Reading a nanobody interface on a Gordonia tail assembly chaperone

The surface this nanobody covers is made of several helices and an extended stretch of strand and loop, with hydrophobic side chains interspersed among acidic ones. It belongs to a tail assembly chaperone from Gordonia, and the sequence may represent just one domain. All structures here are computed, and every effect comes from comparing predicted interfaces, with nothing measured.

Target: MAKHIITPADSPDVQVEFEIPRAGKAPLEFTVPRIDYSADFEKRLADWAGERMKVTQDGDGADVVPDPISDREAIIAQLRIAGNLKAATVKQIETLTNGELNQIYGIWTEQSKVTVGESEASDS

Starting nanobody: EVKLVESGGGLVQPGGSLRLSCAASGSISSMKRMGWYRQTPGKQRDLVADISTAGFAFYGDSVKGRFTISRDNTKNTVYLQMNSLKPEDTAVYYCYGYDDDDDYYWGQGTQVTVSS

Folding the sequences together gives this model.
């Protein structure tokens, strides 16, 4: 019986790398693990969302409901949390257009679905 | 006028399940987000879950892994599947909608009681 070898979470094979060229500037570069290889991702995201959406009260005891999380903010939060990205990197990501962010998110989520060990997934 | 109608609340034993529904009707803009908050007496409303038209869903701390939100954009309806219910889930559950004009709409609330 052959042992099955499992790809560990620190393997480069489960990291998704991004480069966004910028005219007249160094490119923005960062790395985010596949979703299913990001430790406690769902818990950390839920903890963040619960705090972000916490209802507070004003001086008269009336509820103050925060603005909901936009899709843009949702994408940035997921990348930040999954990648444990530094604040400086997050600030640069916050300068991207919605088109650029949607491309990044689409690639990240699609790469997160690819079965580990396929030659296409191994080369990314 | 926009109306949000909740259904599916009730009394259930600990460990049980309930499914809430909320339908938006009337003269509405598209709802960017729909979801639920809940409130126990003497406490603030807490986020339970919400979901965008694109399917971005967020859950509050206390419901992680137990509740699932989903949405039917063609019916302007949002659903909350609540599993593994606990006494601390006892609350009034308020449906909300947030439209393209940044206006909130609230349902009248539905009681969920988890007790043996």
């Amino acid at each position: 019986m052959a042992k099955h070898i499992i790809t560990p979470a620190d393997s480069p094979d489960v990291q998704v790398e991004f480069e966004i060229p910028r005219a007249g500037k160094a490119p923005l570069e960062f790395t985010v693990p596949r979703i299913d290889y990001s430790a406690d991702f769902e818990k950390r995201l839920a903890d963040w969302a619960g705090e972000r959406m916490k209802v507070t009260q004003d001086g008269d005891g009336a509820d103050v409901v925060p603005d909901p999380i936009s899709d843009r903010e949702a994408i940035i939060a997921q990348l930040r949390i999954a990648g444990n990205l530094k604040a400086a990197t997050v600030k640069q990501i916050e300068t991207l257009t919605n088109g650029e962010l949607n491309q990044i998110y689409g690639i990240w989520t699609e790469q997160s679905k690819v079965t580990v060990g396929e030659s296409e997934a191994s080369d990314s | 006028e926009v109306k949000l109608v909740e259904s599916g609340g009730g009394l259930v034993q600990p460990g049980g399940s309930l499914r809430l529904s909320c339908a938006a009707s009337g003269s509405i803009s598209s709802m960017k987000r729909m979801g639920w908050y809940r409130q126990t007496p003497g406490k603030q409303r807490d986020l339970v879950a919400d979901i965008s038209t694109a399917g971005f869903a967020f859950y509050g701390d206390s419901v992680k892994g137990r509740f699932t939100i989903s949405r039917d954009n063609t019916k302007n309806t949002v659903y909350l599947q609540m599993n593994s219910l606990k006494p601390e889930d006892t609350a009034v559950y308020y449906c909300y909608g947030y439209d393209d004009d940044d206006d909130y709409y609230w349902g009248q609330g539905t009681q969920v009681t988890v007790s043996s």

Residues are numbered sequentially along each chain, without an antibody numbering scheme. At the outset, the binder's CDR2 loop faces the target's helices, while CDR3 and part of the framework lie along the extended stretch. Each design makes replacements in the reference, meaning the best design so far, and is compared with it. The starting nanobody is the first reference.

1. Q: Binder Phe56, in CDR2, rests against target Asp71, Ala74, Ile75 and Tyr105. Binder Tyr104, in CDR3, lies on target Val65 and Pro68 and hydrogen-bonds to the backbone of Pro66. What do Phe56Thr and Tyr104Arg do together?

A: They give a predicted loss, and the reference stands. The binder cannot be placed reliably, so its new contacts are unknown. Trading aromatic rings for a small polar group and a flexible charged one probably weakens hydrophobic contact, though their shares cannot be separated.

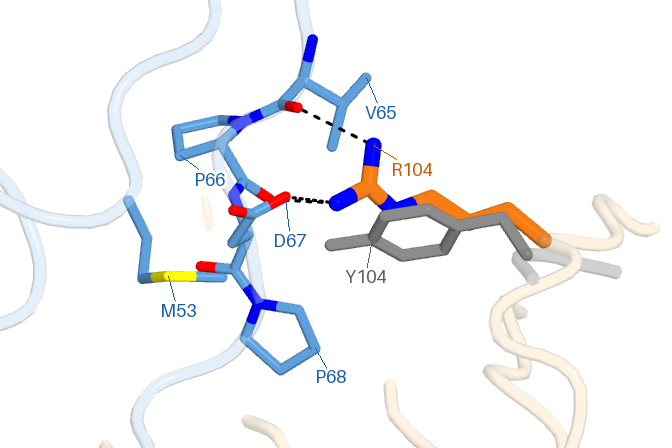
Tyr104Arg near target Val65, Pro66 and Pro68, with the old side chain in gray, the new one in orange and target residues in blue. These views use one predicted model apiece and draw its polar contacts as dashes; the text counts only contacts that most of the models share.

2. Q: Binder Tyr98, in CDR3, touches target Pro68. What happens when Tyr98Gln accompanies Phe56Thr, which again removes the ring beside target Ile75 and Tyr105?

A: The predicted loss is large, with no dependable binding arrangement, and the pair is dropped. Threonine may be too small and polar for position 56, but neither design containing it tests it alone.

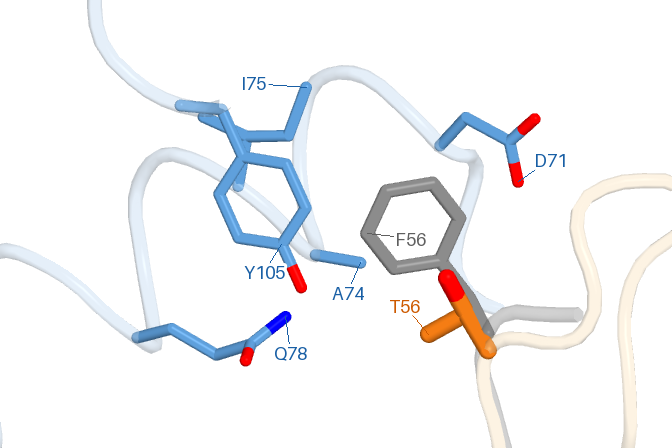
Phe56Thr, with the variant laid onto the earlier design's pose, beside target Asp71, Ala74, Ile75 and Tyr105.

3. Q: In the binder's CDR2, Asp50 grazes target Met53 and Pro68, and Tyr59 grazes target Ala46 and Ala49. How does Asp50Arg with Tyr59Asp fare?

A: A large predicted loss leaves the reference unchanged. The model settles on no clear pose. Both replacements put a new charge beside nonpolar target residues, and arginine adds bulk, so either could be responsible.

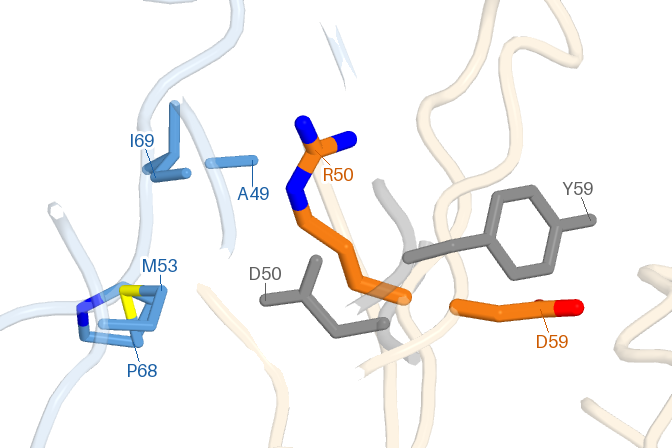
Asp50Arg and Tyr59Asp, shown with target Ala49, Met53, Pro68 and Ile69.

4. Q: Binder Tyr98 sets a large ring against target Pro68. What follows from Tyr98Thr alone?

A: A large predicted gain follows, and this design becomes the reference. Thr98 still touches the proline. Binder Asp102 now reaches it too, binder Arg33 moves off it, and framework Leu47 picks up target Ala49. The smaller side chain probably lets CDR3 settle more comfortably around the target's loop.

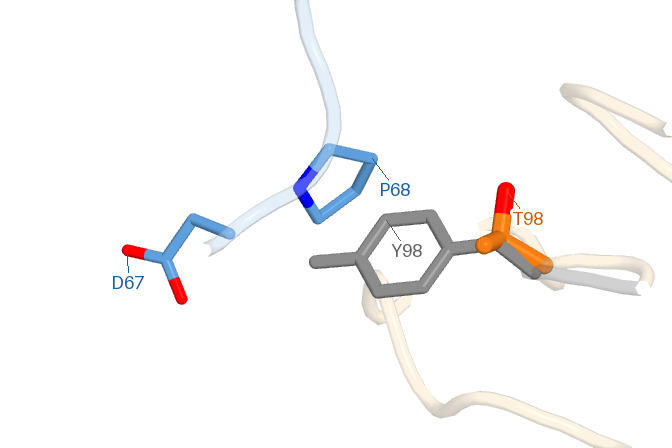
Tyr98Thr beside target Asp67 and Pro68.

5. Q: Binder Phe58, in CDR2, sits among target Leu45, Trp48, Ala49, Ile69 and Ala74. What is the effect of adding a hydroxyl through Phe58Tyr?

A: The effect is a large predicted loss, and Phe58 stays. No trustworthy pose emerges. The pocket is hydrophobic, so the hydroxyl probably either crowds it or is buried without a hydrogen-bonding partner.

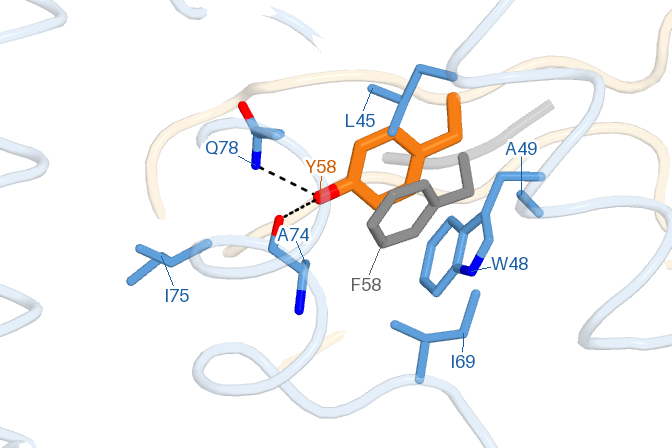
Phe58Tyr among target Leu45, Trp48, Ala49, Ile69 and Ala74.

6. Q: Binder Thr98 contacts target Pro68. Aromatic rings often stack on proline, so what does Thr98Phe bring?

A: It brings a predicted loss, and threonine is retained. Phe98 does touch the proline, but binder Asp102 no longer does, just as when tyrosine occupied this position. That suggests the difficulty lies in the ring's bulk more than in tyrosine's hydroxyl.

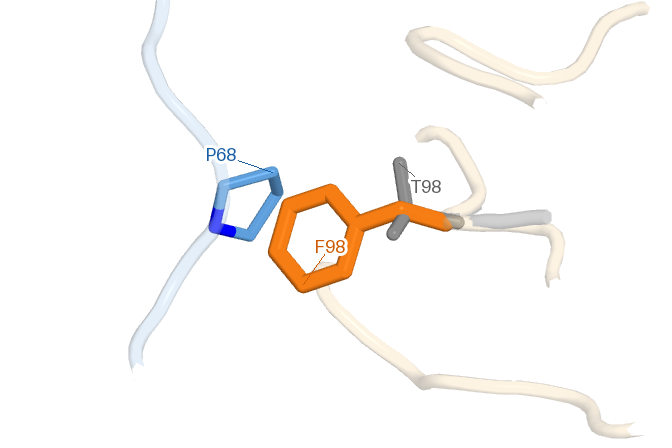
Thr98Phe next to target Pro68.

7. Q: Binder Phe56 covers target Asp71, Ala74, Ile75 and Tyr105. How does the larger ring system of Phe56Trp compare?

A: The prediction is a large loss, so the reference holds. The binder's position becomes uncertain. Tryptophan offers more hydrophobic surface, but its fused rings may be too wide for this spot on the helices.

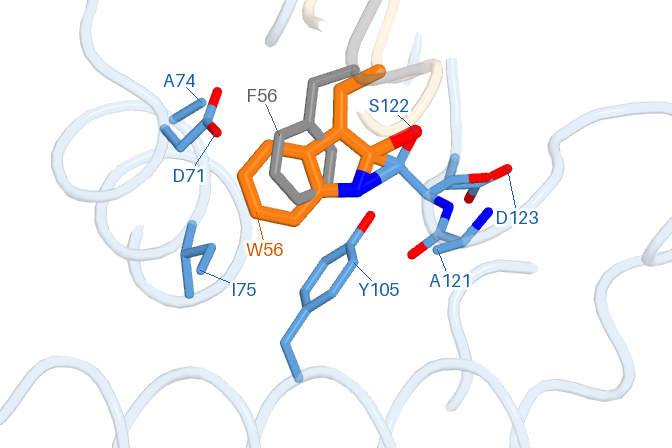
Phe56Trp with target Asp71, Ala74, Ile75 and Tyr105.

8. Q: Binder Tyr96, at the base of CDR3, only brushes target Met53. What comes of Tyr96Ser?

A: A predicted loss results, and Tyr96 is kept. Serine makes no consistent target contact, and framework Tyr37 loses its hydrogen bond to the backbone of target Met53. The ring at 96 may therefore support a neighbouring interaction despite contributing little direct contact.

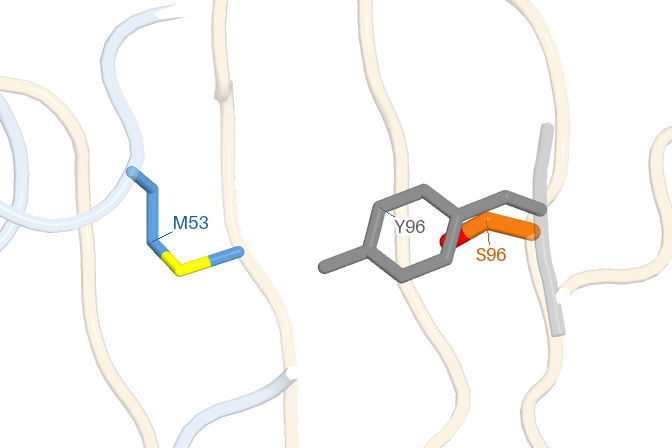
Tyr96Ser near target Met53.

9. Q: Binder Phe58 spans the pocket from target Leu45, Trp48 and Ala49 to Ile69 and Ala74. What does Phe58Ile, another hydrophobic choice, do?

A: This design shows a predicted loss and is set aside. Ile58 reaches only target Ile69 and Ala74. Binder Ser52 loses its hydrogen bond to target Asp71, while binder Phe56 leaves target Asp71 and Ile75 and meets Gln78. Isoleucine branches close to the backbone, a shape that may keep it from filling the pocket and so shift CDR2.

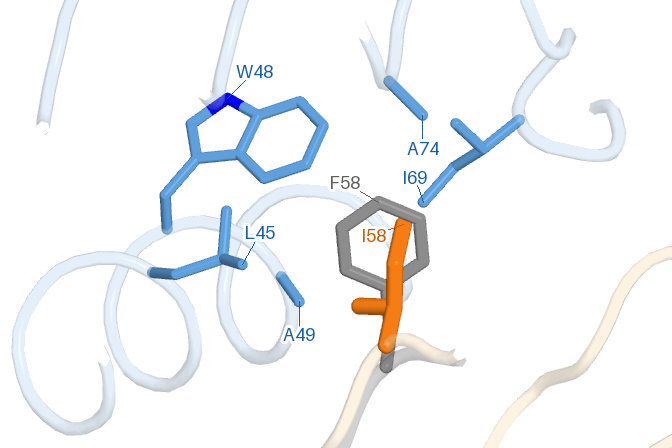
Phe58Ile with target Leu45, Trp48, Ala49, Ile69 and Ala74.

10. Q: Binder Tyr104 combines contact with target Val65 and Pro68 with a hydrogen bond to the backbone of Pro66. What is the result of Tyr104Leu?

A: The result is a large predicted loss, and tyrosine remains. The complex cannot be modelled with confidence. Leucine is hydrophobic but has neither a flat ring nor a hydroxyl, so this loop probably needs one or both.

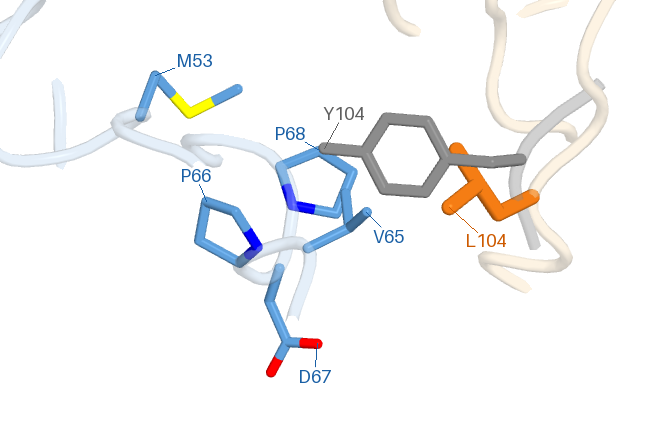
Tyr104Leu beside target Val65, Pro66 and Pro68.

11. Q: Binder Thr98 leans on target Pro68. How does trimming it with Thr98Ala compare?

A: The prediction is essentially unchanged, and the reference keeps Thr98. Alanine still touches the proline, although the salt bridge from binder Arg33 to target Asp71 disappears. With threonine and alanine both ahead of the aromatics, small size seems to matter more here than a hydroxyl.

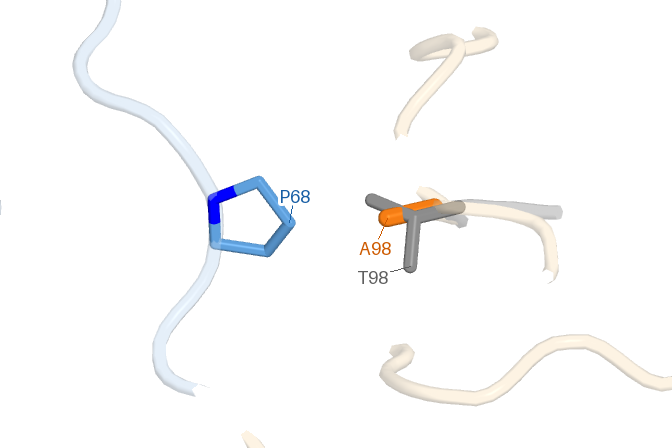
Thr98Ala next to target Pro68.

12. Q: Binder Tyr59 makes only glancing contact with target Ala46 and Ala49. What happens with Tyr59Leu?

A: There is a predicted loss, so Tyr59 stays. Leucine just skims target Ala46. Such a small change in contacts does not explain the outcome; the tyrosine may help hold the binder's own structure in shape.

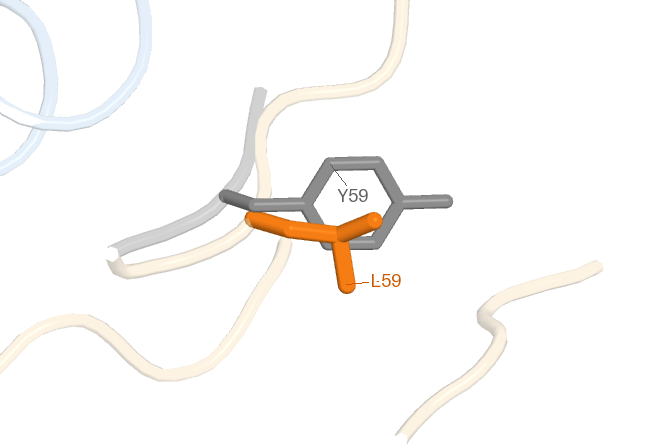
Tyr59Leu, with no target residue close enough to be drawn.

13. Q: In CDR3, binder Asp102 touches target Pro68, and binder Tyr104 holds target Val65, Pro66 and Pro68. What do Asp102Phe and Tyr104Ile do together?

A: Together they produce a large predicted loss and are discarded. No reliable pose is found. Removing Tyr104 could be enough, given design 10, so this says little about phenylalanine at 102.

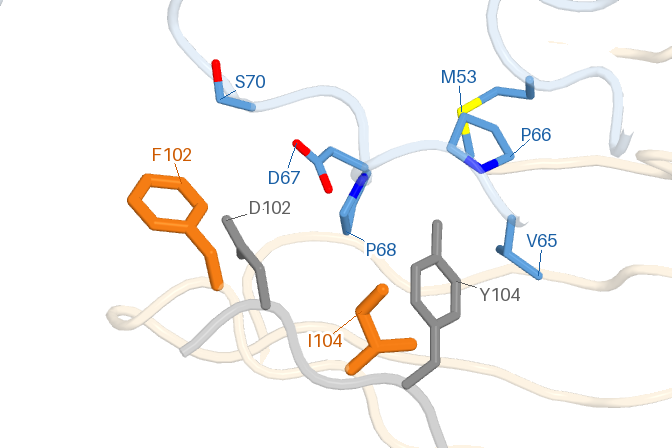
Asp102Phe and Tyr104Ile near target Val65, Pro66, Asp67 and Pro68.

14. Q: Binder Asp102, part of a run of aspartates in CDR3, lies against target Pro68. What does Asp102Asn change?

A: It yields a predicted gain and becomes the new reference. Asn102 keeps the proline contact, and framework Tyr37 gains one with target Val65. Asparagine preserves the shape while removing a negative charge, which plausibly eases repulsion from nearby target Asp67 or within CDR3 itself.

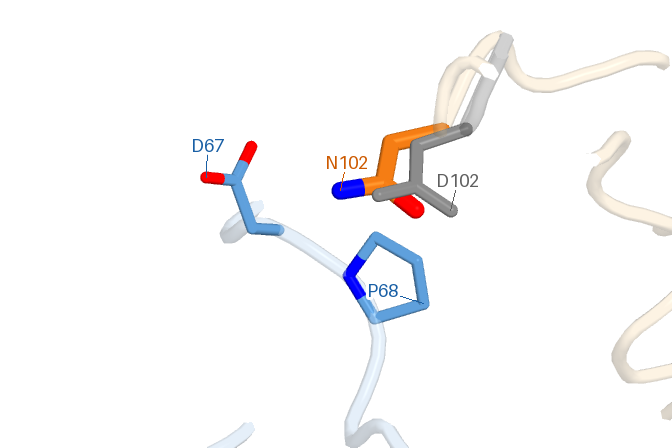
Asp102Asn beside target Asp67 and Pro68.

15. Q: Binder Ala54, in CDR2, is just within reach of target Asp71. How does lengthening it with Ala54Met turn out?

A: The predicted loss is large, and alanine stays. Met54 contacts target Asp71 and Tyr105, and binder Asp61 gains a hydrogen bond to the backbone of target Asp47, while binder Tyr37 loses target Val65. These contacts do not readily explain the size of the loss. A long nonpolar chain may crowd the charged aspartate at target position 71.

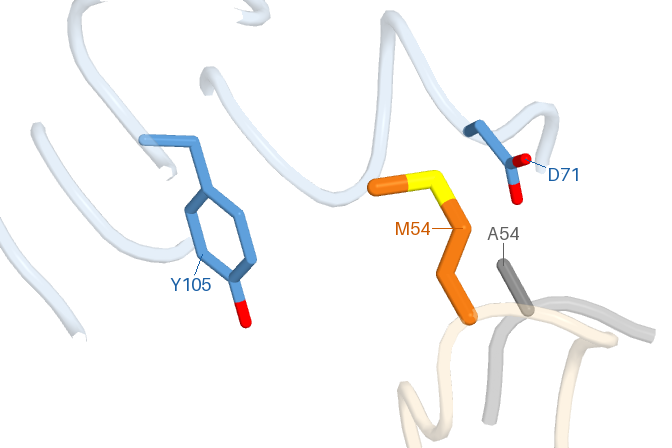
Ala54Met with target Asp71 and Tyr105.

16. Q: At the same marginal contact between binder Ala54 and target Asp71, what does Ala54Tyr do?

A: Another large predicted loss leaves the reference in place. Tyr54 hardly reaches the aspartate. Binder Ser52 loses its hydrogen bond to that residue, and binder Phe56 slips off target Asp71 and Ala74 while meeting Gln78. Taken with methionine, this suggests that bulk at 54 disturbs how the binder sits.

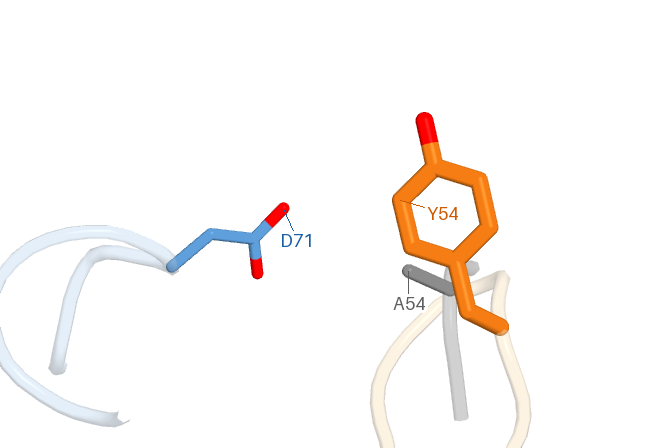
Ala54Tyr near target Asp71.

17. Q: Binder Phe56 lies against target Asp71, Ala74, Ile75 and Tyr105. What is the effect of Phe56Tyr?

A: Neither a gain nor a loss is predicted, and the reference is retained. Tyr56 touches the same residues, while binder Tyr37 loses target Val65. This site is probably more open to water than the pocket at 58, leaving room for a hydroxyl.

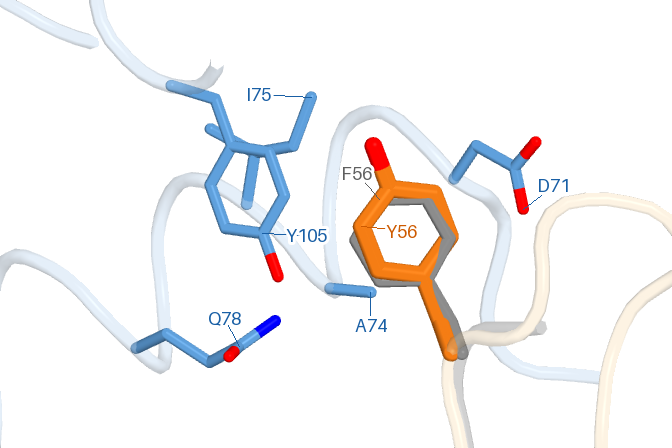
Phe56Tyr with target Asp71, Ala74, Ile75 and Tyr105.

18. Q: Binder Phe56 covers target Asp71, Ala74, Ile75 and Tyr105, and binder Phe58 occupies the pocket of target Leu45, Trp48, Ala49, Ile69 and Ala74. How does Phe56Ile with Phe58Leu fare?

A: The pair gives a predicted gain and becomes the reference. Ile56 keeps target Asp71, Ile75 and Tyr105, and Leu58 keeps target Leu45, Trp48 and Ile69; only the alanine contacts lapse. Leucine branches farther out than isoleucine, which may explain why it reaches the wall that Ile58 misses. The smaller pair may fit the helices more snugly, but neither replacement can be credited alone.

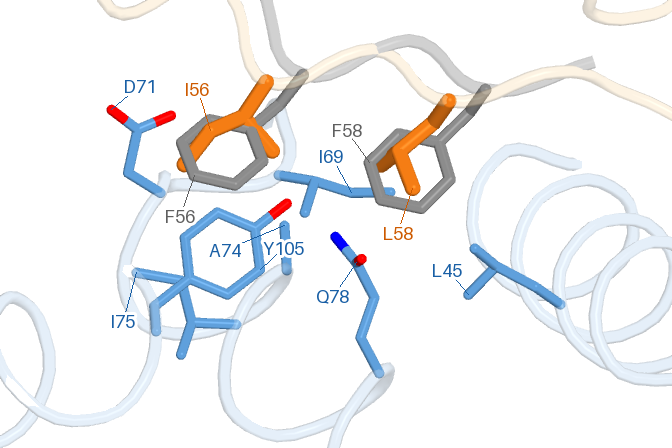
Phe56Ile and Phe58Leu with target Leu45, Ile69, Asp71, Ile75 and Tyr105.

Design 18 is the best overall. It carries Phe56Ile, Phe58Leu, Tyr98Thr and Asp102Asn, has a confidently modelled interface, and shows a large predicted gain over the start.

Final nanobody: EVKLVESGGGLVQPGGSLRLSCAASGSISSMKRMGWYRQTPGKQRDLVADISTAGIALYGDSVKGRFTISRDNTKNTVYLQMNSLKPEDTAVYYCYGTDDDNDYYWGQGTQVTVSS

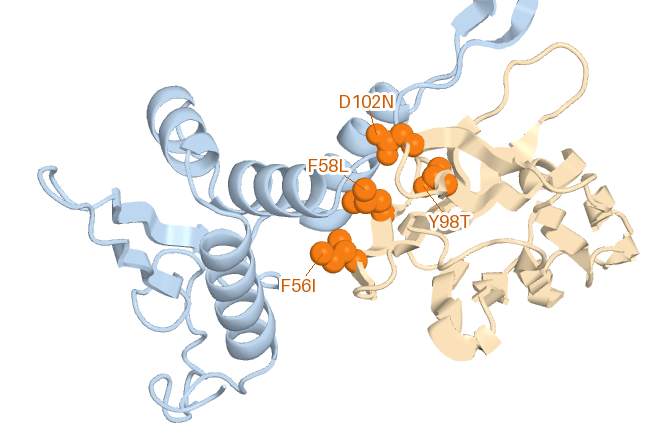
The whole final complex, with the target in pale blue, the binder in pale orange and the side chains that differ from the start as orange spheres.

On the target's helices, the predictions favor medium-sized hydrophobic side chains at binder positions 56 and 58. Position 58 should be nonpolar and reach target Leu45, Trp48 and Ile69, as leucine and phenylalanine do; tyrosine and isoleucine are best avoided. Position 56, against target Ile75 and Tyr105, accepts phenylalanine, tyrosine or, alongside Leu58, isoleucine, while tryptophan is disfavored. Around target Asp71, the best design keeps Ala54 small and retains the polar contacts of binder Arg33 and Ser52.

Along the target loop from Val65 to Pro68, the predictions favor tyrosine at binder position 104, a small residue at 98 and neutral asparagine over aspartate at 102. Framework Tyr37, Leu47 and Trp106 extend the modelled interface over target Met53, Val55 and Val65. They also favor keeping binder Tyr59 and Tyr96, little as these touch the target, and avoiding added bulk at 54 or a ring at 98.